Designing a minibinder against a Comamonadaceae polyketide cyclase

The target is a polyketide cyclase from Comamonadaceae, possibly one domain of the full protein. Its site combines a helical face (H112, I113 and their neighbours), the strand residues L59, L78 and I81, and loops carrying Q56, D57, D80 and P108.

Target sequence: MFFREFKTTTTASRATVWALWSDVNRWSTWNPGVEQATLVGPFAVGNSFSMTPSGQDALTTRLTHVEEGLAFTDETVLGDISVTVEHRIVPQDPGLLSIVYSARVTGPGAEHIGAAITSDFDEVLDALVKLAEREVATA

Starting binder: RRRRRRRRRRFEDDDDIEEALEEFIEEILEEYDNPFFRHFGASDVRQLLRAVFHGAMRDGASVPEIKRRLEELVEALAAAARR

Predicted structure:
């Protein structure tokens, strides 16, 4: 089993971060690890989306948890292997959020797979918060 | 969007890296029989090998280290399939 947690902080609003996360069709415009992503229908538990990691073939990923404005979790299953990524917004101080990604891989090869899929998570988090800090959310 | 090239630089050209990846993955997969692929699916195994390759490239791993990581993944999957 593999488990790793990644964190960054941001002055962006919760609403702005949530808008970037919940708009799956825009992920390829800011997330360096995503070549294409397509969600048809609502950003809600039980719905699946297509996601093409950079340099790889498309995967089908399912939303298993959604707390609007706070957190979501997706799961990708490949045979006996399960990859789960939890994404959370955690208030720190007034005007400061912590953004947390938690990755879990179970099944054969979990250590190798987990290391590979999370190798760019620091860059992904940096890209997310830099974009969120530049955008103005309508409140 | 971050477009910074990795210039360190076992591979100088992205097309050369992609070609080397595909060739090496096929060599590995030729050593494993069809029951192995039915357990995991050939496309799933390729997807996982590509993920490990790109992660190792990001780490700046040498070609021998990349090959070792790919072979270790396949061995773990094959061991699981035999159970």
């Amino acid at each position: 089993m593999f488990f790793r947690e990644f964190k960054t902080t941001t002055t962006a609003s919760r609403a702005t971060v949530w808008a970037l996360w919940s708009d799956v069709n825009r992920w390829s415009t800011w997330n360096p690890g995503v070549e294409q992503a397509t969600l048809v229908g609502p950003f809600a538990v039980g719905n699946s989306f297509s996601m093409t990691p950079s340099g790889q073939d498309a995967l089908t990923t399912r939303l298993t948890h959604v707390e609007e404005g706070l957190a979501f979790t997706d799961e990708t299953v490949l045979g006996d292997i399960s990859v789960t990524v939890e994404h959370r917004i955690v208030p720190q101080d007034p005007g400061l959020l912590s953004i947390v990604y938690s990755a879990r891989v179970t099944g054969p090869g979990a250590e190798h797979i987990g290391a590979a899929i999370t190798s760019d998570f620091d860059e992904v988090l940096d890209a997310l918060v830099k974009l969120a800090e530049r955008e103005v959310a309508t409140a | 969007r971050r477009r910074r090239r990795r210039r360190r630089r076992r591979f100088e050209d992205d097309d050369d890296i992609e070609e080397a990846l595909e060739e090496f993955i096929e060599e590995i997969l030729e050593e494993y029989d069809n029951p192995f692929f039915r357990h995991f699916g050939a496309s799933d195994v390729r997807q996982l090998l590509r993920a490990v390759f790109h992660g190792a490239m990001r780490d700046g791993a040498s070609v021998p280290e990349i090959k070792r990581r790919l072979e270790e993944l396949v061995e773990a999957l094959a061991a699981a399939a035999r159970r």

None of these binders has been made or assayed, so structures and outcomes alike are predictions. Each round modifies the parent, meaning the best design so far, and changed residues are always the binder's.

Round 1 combines A51→D in helix 3 with E72→L in helix 4. A51 grazes target Q56 and A116, while E72 hydrogen-bonds to and rests against target H112. Given these changes, the variant is expected to fall far short of the parent. No reliable pose emerges. The lost hydrogen bond or the new charge could be responsible.

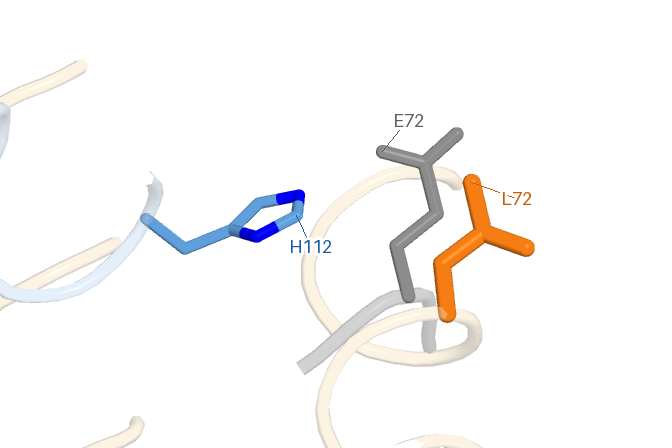
E72→L laid onto the parent's pose near target H112, with the old side chain gray, the new one orange and the target blue. Throughout, dashed lines are the polar contacts of just the one model drawn; the text goes by what most predictions agree on, which may be fewer bonds.

Round 2 tries D44→Q and V52→L in helix 3, where D44 lies against target L78 and V52 against target H112. The variant shows poorer predicted binding. Both replacements keep those partners, and binder L73 gains target G109, so the contacts don't explain the drop.

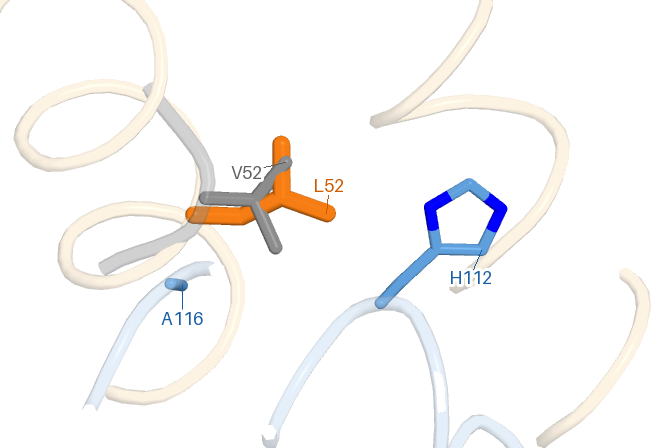
V52→L with target H112 and A116.

Round 3 makes H54→L and R58→L, also in helix 3. H54 hydrogen-bonds to the backbone of target G55, while R58 leans on target S119 and D120 and forms a salt bridge with target E123. With these changes, binding would probably be severely compromised. The binder has no dependable placement, plausibly because leucine can replace neither polar interaction.

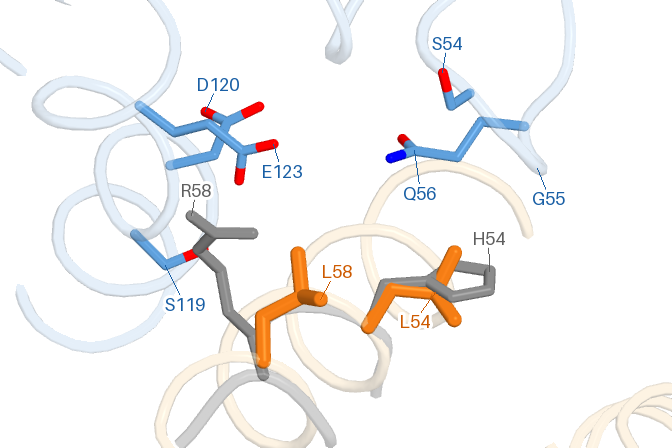
H54→L and R58→L laid onto the parent's pose, near target G55, S119, D120 and E123.

Round 4 is E18→R, at a helix 1 position with no steady target contact. The predicted affinity comes out ahead, and this becomes the parent. R18 makes no steady contact either, though binder L73 picks up target G109. The effect may be indirect, perhaps from relieving repulsion in an acidic stretch of the binder.

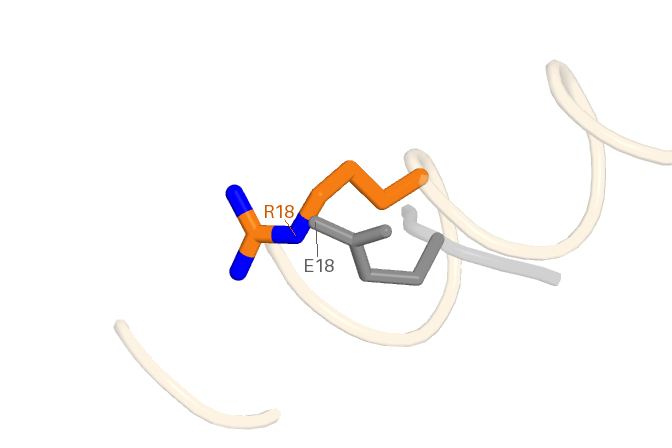
E18→R, with no target residue close enough to draw.

Round 5 makes R50→Q in helix 3, where the arginine forms a salt bridge with target D57. The variant is expected to bind less well than the parent. Q50 settles against target Q56, and binder L73 loses target G109. A neutral amide seems a poor substitute for the charge pair.

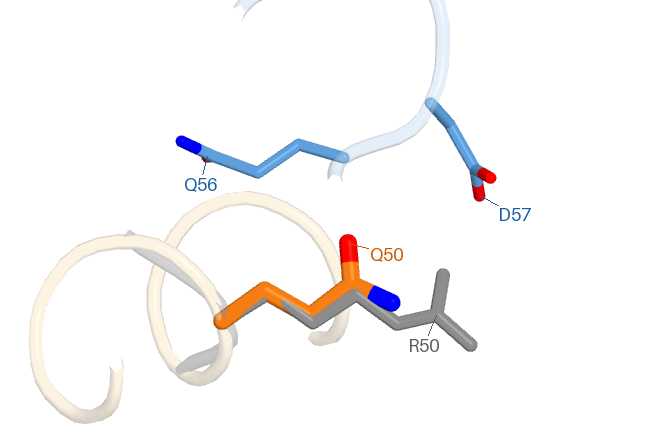
R50→Q with target Q56 and D57.

Round 6 pairs R50→Q with Q47→S. Besides R50's salt bridge, this involves Q47, which hydrogen-bonds to the backbone of target D57 and lies against target D57 and L59. The variant shows weaker modelled binding. S47 bonds to target Q56 through a backbone hydrogen bond, Q50 reaches the D57 backbone, and binder F40 gains target I81. These apparently don't repay the lost salt bridge and packing.

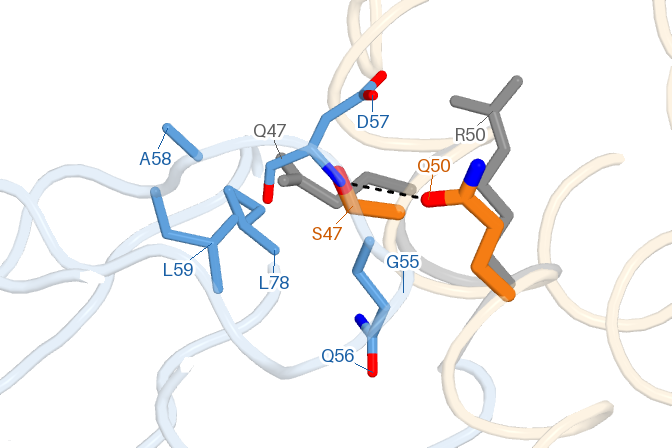
Q47→S and R50→Q with target Q56, D57 and L59.

Round 7 is L73→H in helix 4, where the leucine sits on target G109 and I113. If this change were made, binding would probably suffer badly. No convincing pose is found. A polar imidazole is likely a poor fit for this nonpolar patch.

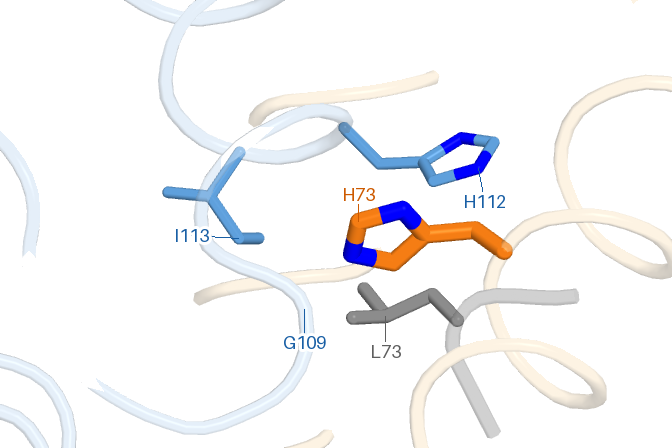
L73→H with target G109, H112 and I113.

Round 8 tries E72→Y, replacing the glutamate that hydrogen-bonds to target H112. The computed affinity comes out far behind, with no trustworthy pose. Tyrosine can form hydrogen bonds, but its bulky, neutral ring probably cannot reproduce the carboxylate's fit to the histidine.

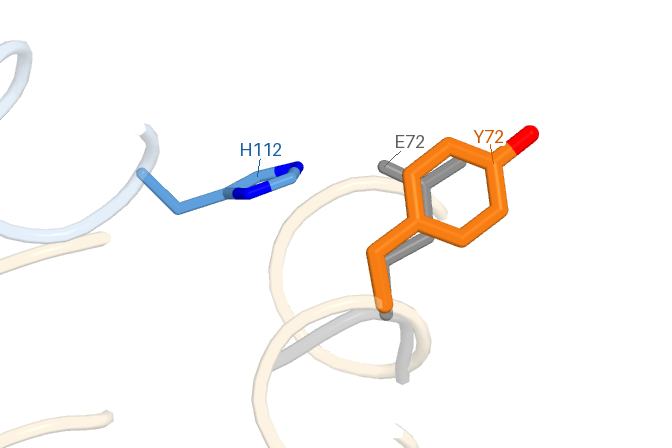
E72→Y with target H112.

Round 9 takes E72→L alone, again replacing the partner of target H112. The variant is expected to bind far worse than the parent, and its pose is unresolved. This change could therefore account for round 1, leaving A51→D unjudged. Alongside tyrosine, it suggests that H112 needs the carboxylate more than a packing surface.

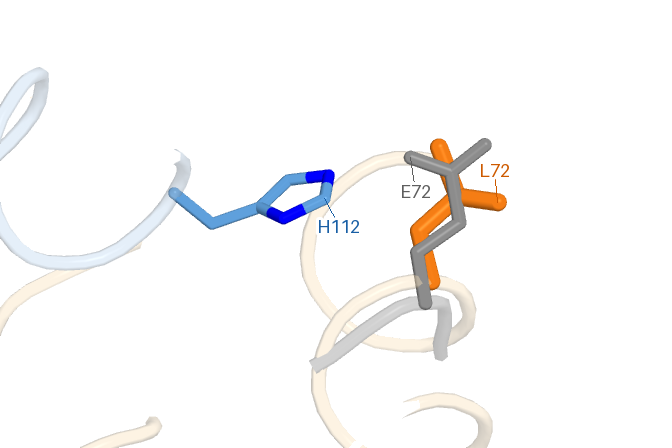
E72→L with target H112.

Round 10 combines Q47→D and G55→L in helix 3. Q47 contacts target D57 and L59, and binder G55 just brushes target A116 and S119. The variant shows much poorer predicted binding. D47 makes backbone hydrogen bonds but puts its negative charge beside target D57, while L55 presses on target A115, A116 and S119. Binder R50 loses its salt bridge, and R58 its packing on target S119 and D120. Repulsion, crowding or both may be responsible.

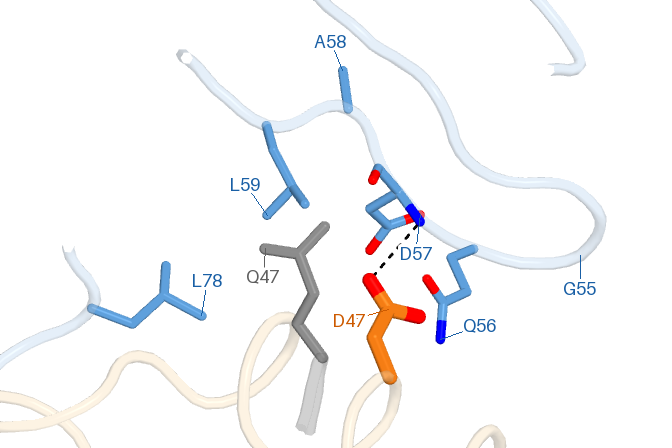
Q47→D with target Q56, D57 and L59.

Round 11 makes P35→S in helix 2 and F40→Y in the following loop. P35 has no steady target contact, and F40 rests on target P108. With these changes, binding would probably improve, so both are carried forward. S35 stays off the target, while Y40 lies against target D80 and hydrogen-bonds to it, as binder H39 loses its own bond there. The new hydroxyl is a plausible cause, though removing the proline could also matter.

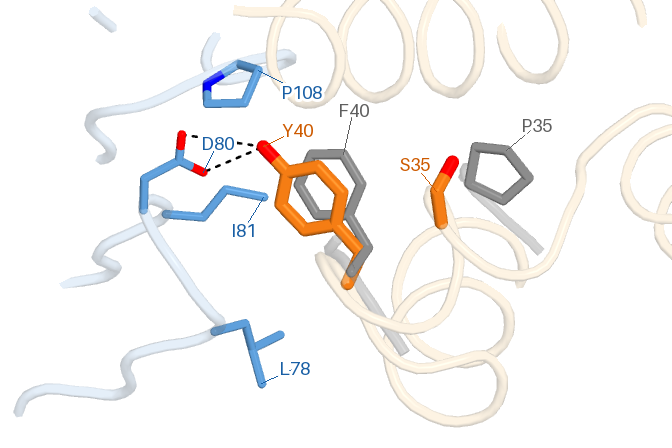
F40→Y and P35→S, with target L78, D80, I81 and P108.

Round 12 brings back D44→Q, now with A51→I. D44 lies on target L78, and A51 only skims target Q56 and A116. The predicted affinity comes out ahead, giving a new parent. Q44 lightly touches target L78 and G79, and I51 reaches loosely toward target Q56, L78, I113, A116 and I117. Binder L48 gains target I81, V52 gains target I113, and Q47 bonds to the backbone of target A58. Isoleucine may fill a hydrophobic gap, but neither change is tested alone.

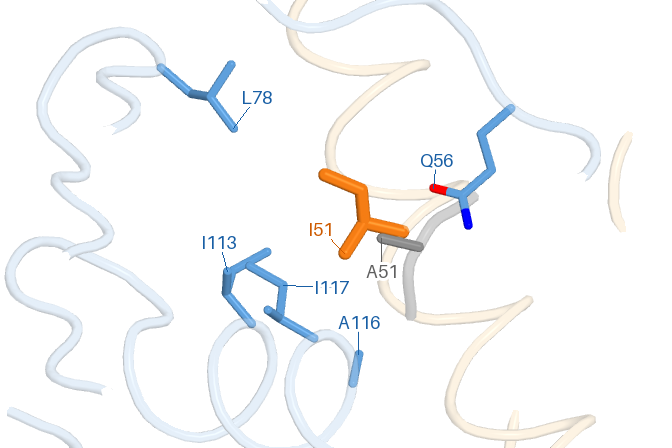
A51→I with target Q56, L78, I113, A116 and I117.

Round 13 joins R50→Q with L77→I in helix 4. R50 pairs with target D57, and L77 sits on target P108. Given these changes, the variant is expected to trail the parent. I77 keeps P108, Q50 hydrogen-bonds to both the side chain and backbone of D57, and binder R69 leaves target H112. As in the earlier glutamine variants, hydrogen bonding or packing seems not to replace the charge, though I77 may contribute.

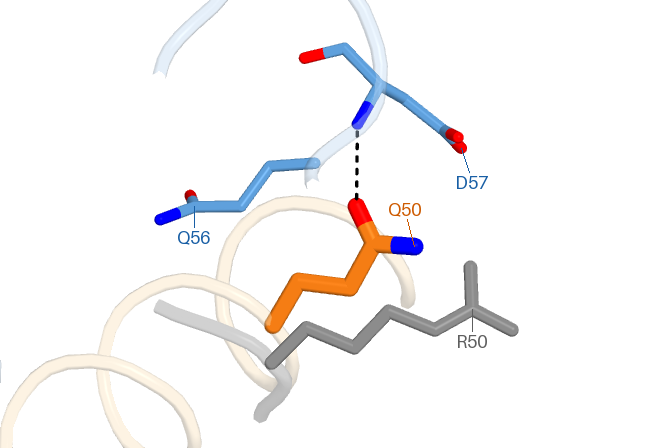
R50→Q with target Q56 and D57.

Round 14 makes A76→G and L77→F, at helix 4 neighbours that both rest on target P108. The variant shows reduced binding in the prediction. F77 adds target I81, but G76 hardly reaches P108, and binder E72 stops packing against target H112. Glycine may loosen the helix, or the larger ring may shift it.

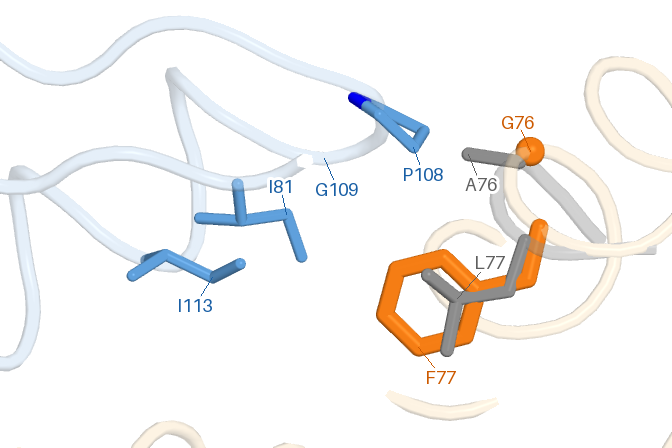
A76→G and L77→F with target I81, P108, G109 and I113.

Round 15 tries S43→A in helix 3 with A76→I. S43 has no steady target contact, while A76 touches target P108. Binding would probably be about the same, and the parent stays. A43 remains off the target and I76 keeps P108. Binder I51 gains packing on target I113 while V52 and L73 lose it, so gains and losses may cancel.

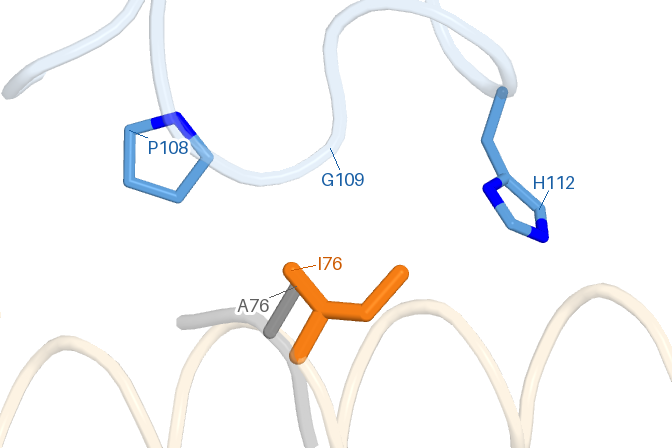
A76→I with target P108, G109 and H112.

Round 16 combines H39→G in helix 2 with K67→R in helix 4. In the current parent H39 again hydrogen-bonds to target D80, and K67 has no steady target contact. The predicted affinity comes out behind. R67 stays off the target, G39 only grazes target G79, and binder Y40 also loses its bond to D80. Leaving that carboxylate without these partners is the likelier cause.

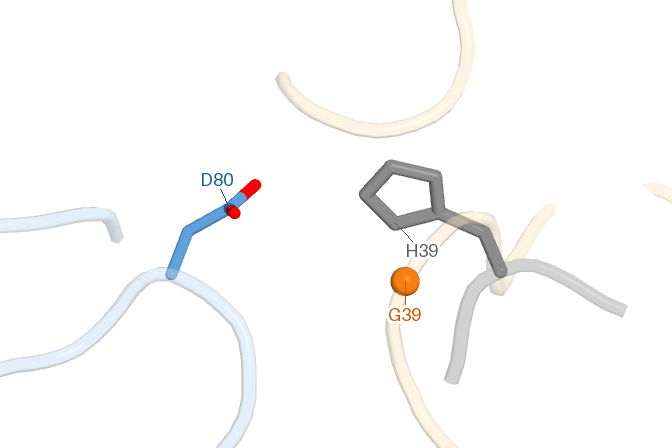
H39→G with target D80.

The best design is the round 12 variant, carrying E18→R, P35→S, F40→Y, D44→Q and A51→I. It has a confidently modelled interface and is predicted to bind far better than the start.

Final binder: RRRRRRRRRRFEDDDDIREALEEFIEEILEEYDNSFFRHYGASQVRQLLRIVFHGAMRDGASVPEIKRRLEELVEALAAAARR

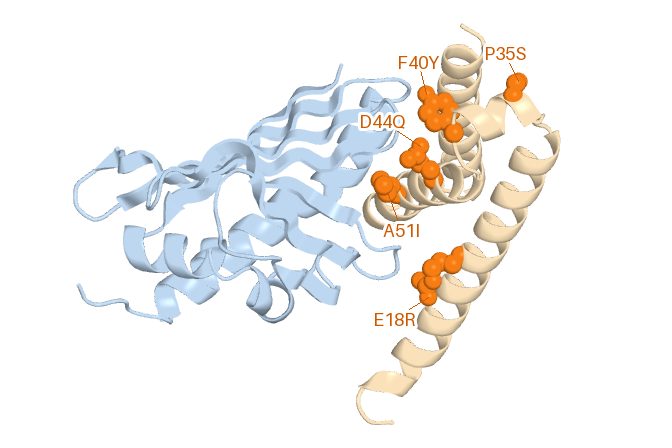
The final complex, with the target pale blue, the binder pale orange and the changed side chains as orange spheres.

For this target, the predictions favor a nonpolar centre with matched polar partners around it. In the centre, binder L48, V52 and L73 cover target I113, with L48 also reaching target L78 and I81 and I51 loosely filling the space nearby. Binder A76, L77 and A80 rest on target P108.

Around that, the models prefer glutamate at 72 for target H112, arginine at 50 for target D57, and hydrogen-bond donors at 39 and 40 for target D80. Binder Q47 and H54 engage the target's loop backbone, and R58 meets target S119 and D120, although these positions were only changed in pairs.

The clearest things to avoid are leucine or tyrosine at 72, histidine at 73 and a neutral glutamine at 50. Paired changes also argue against an acid at 47 with bulk at 55, leucines at 54 and 58, and glycine at 39 or 76.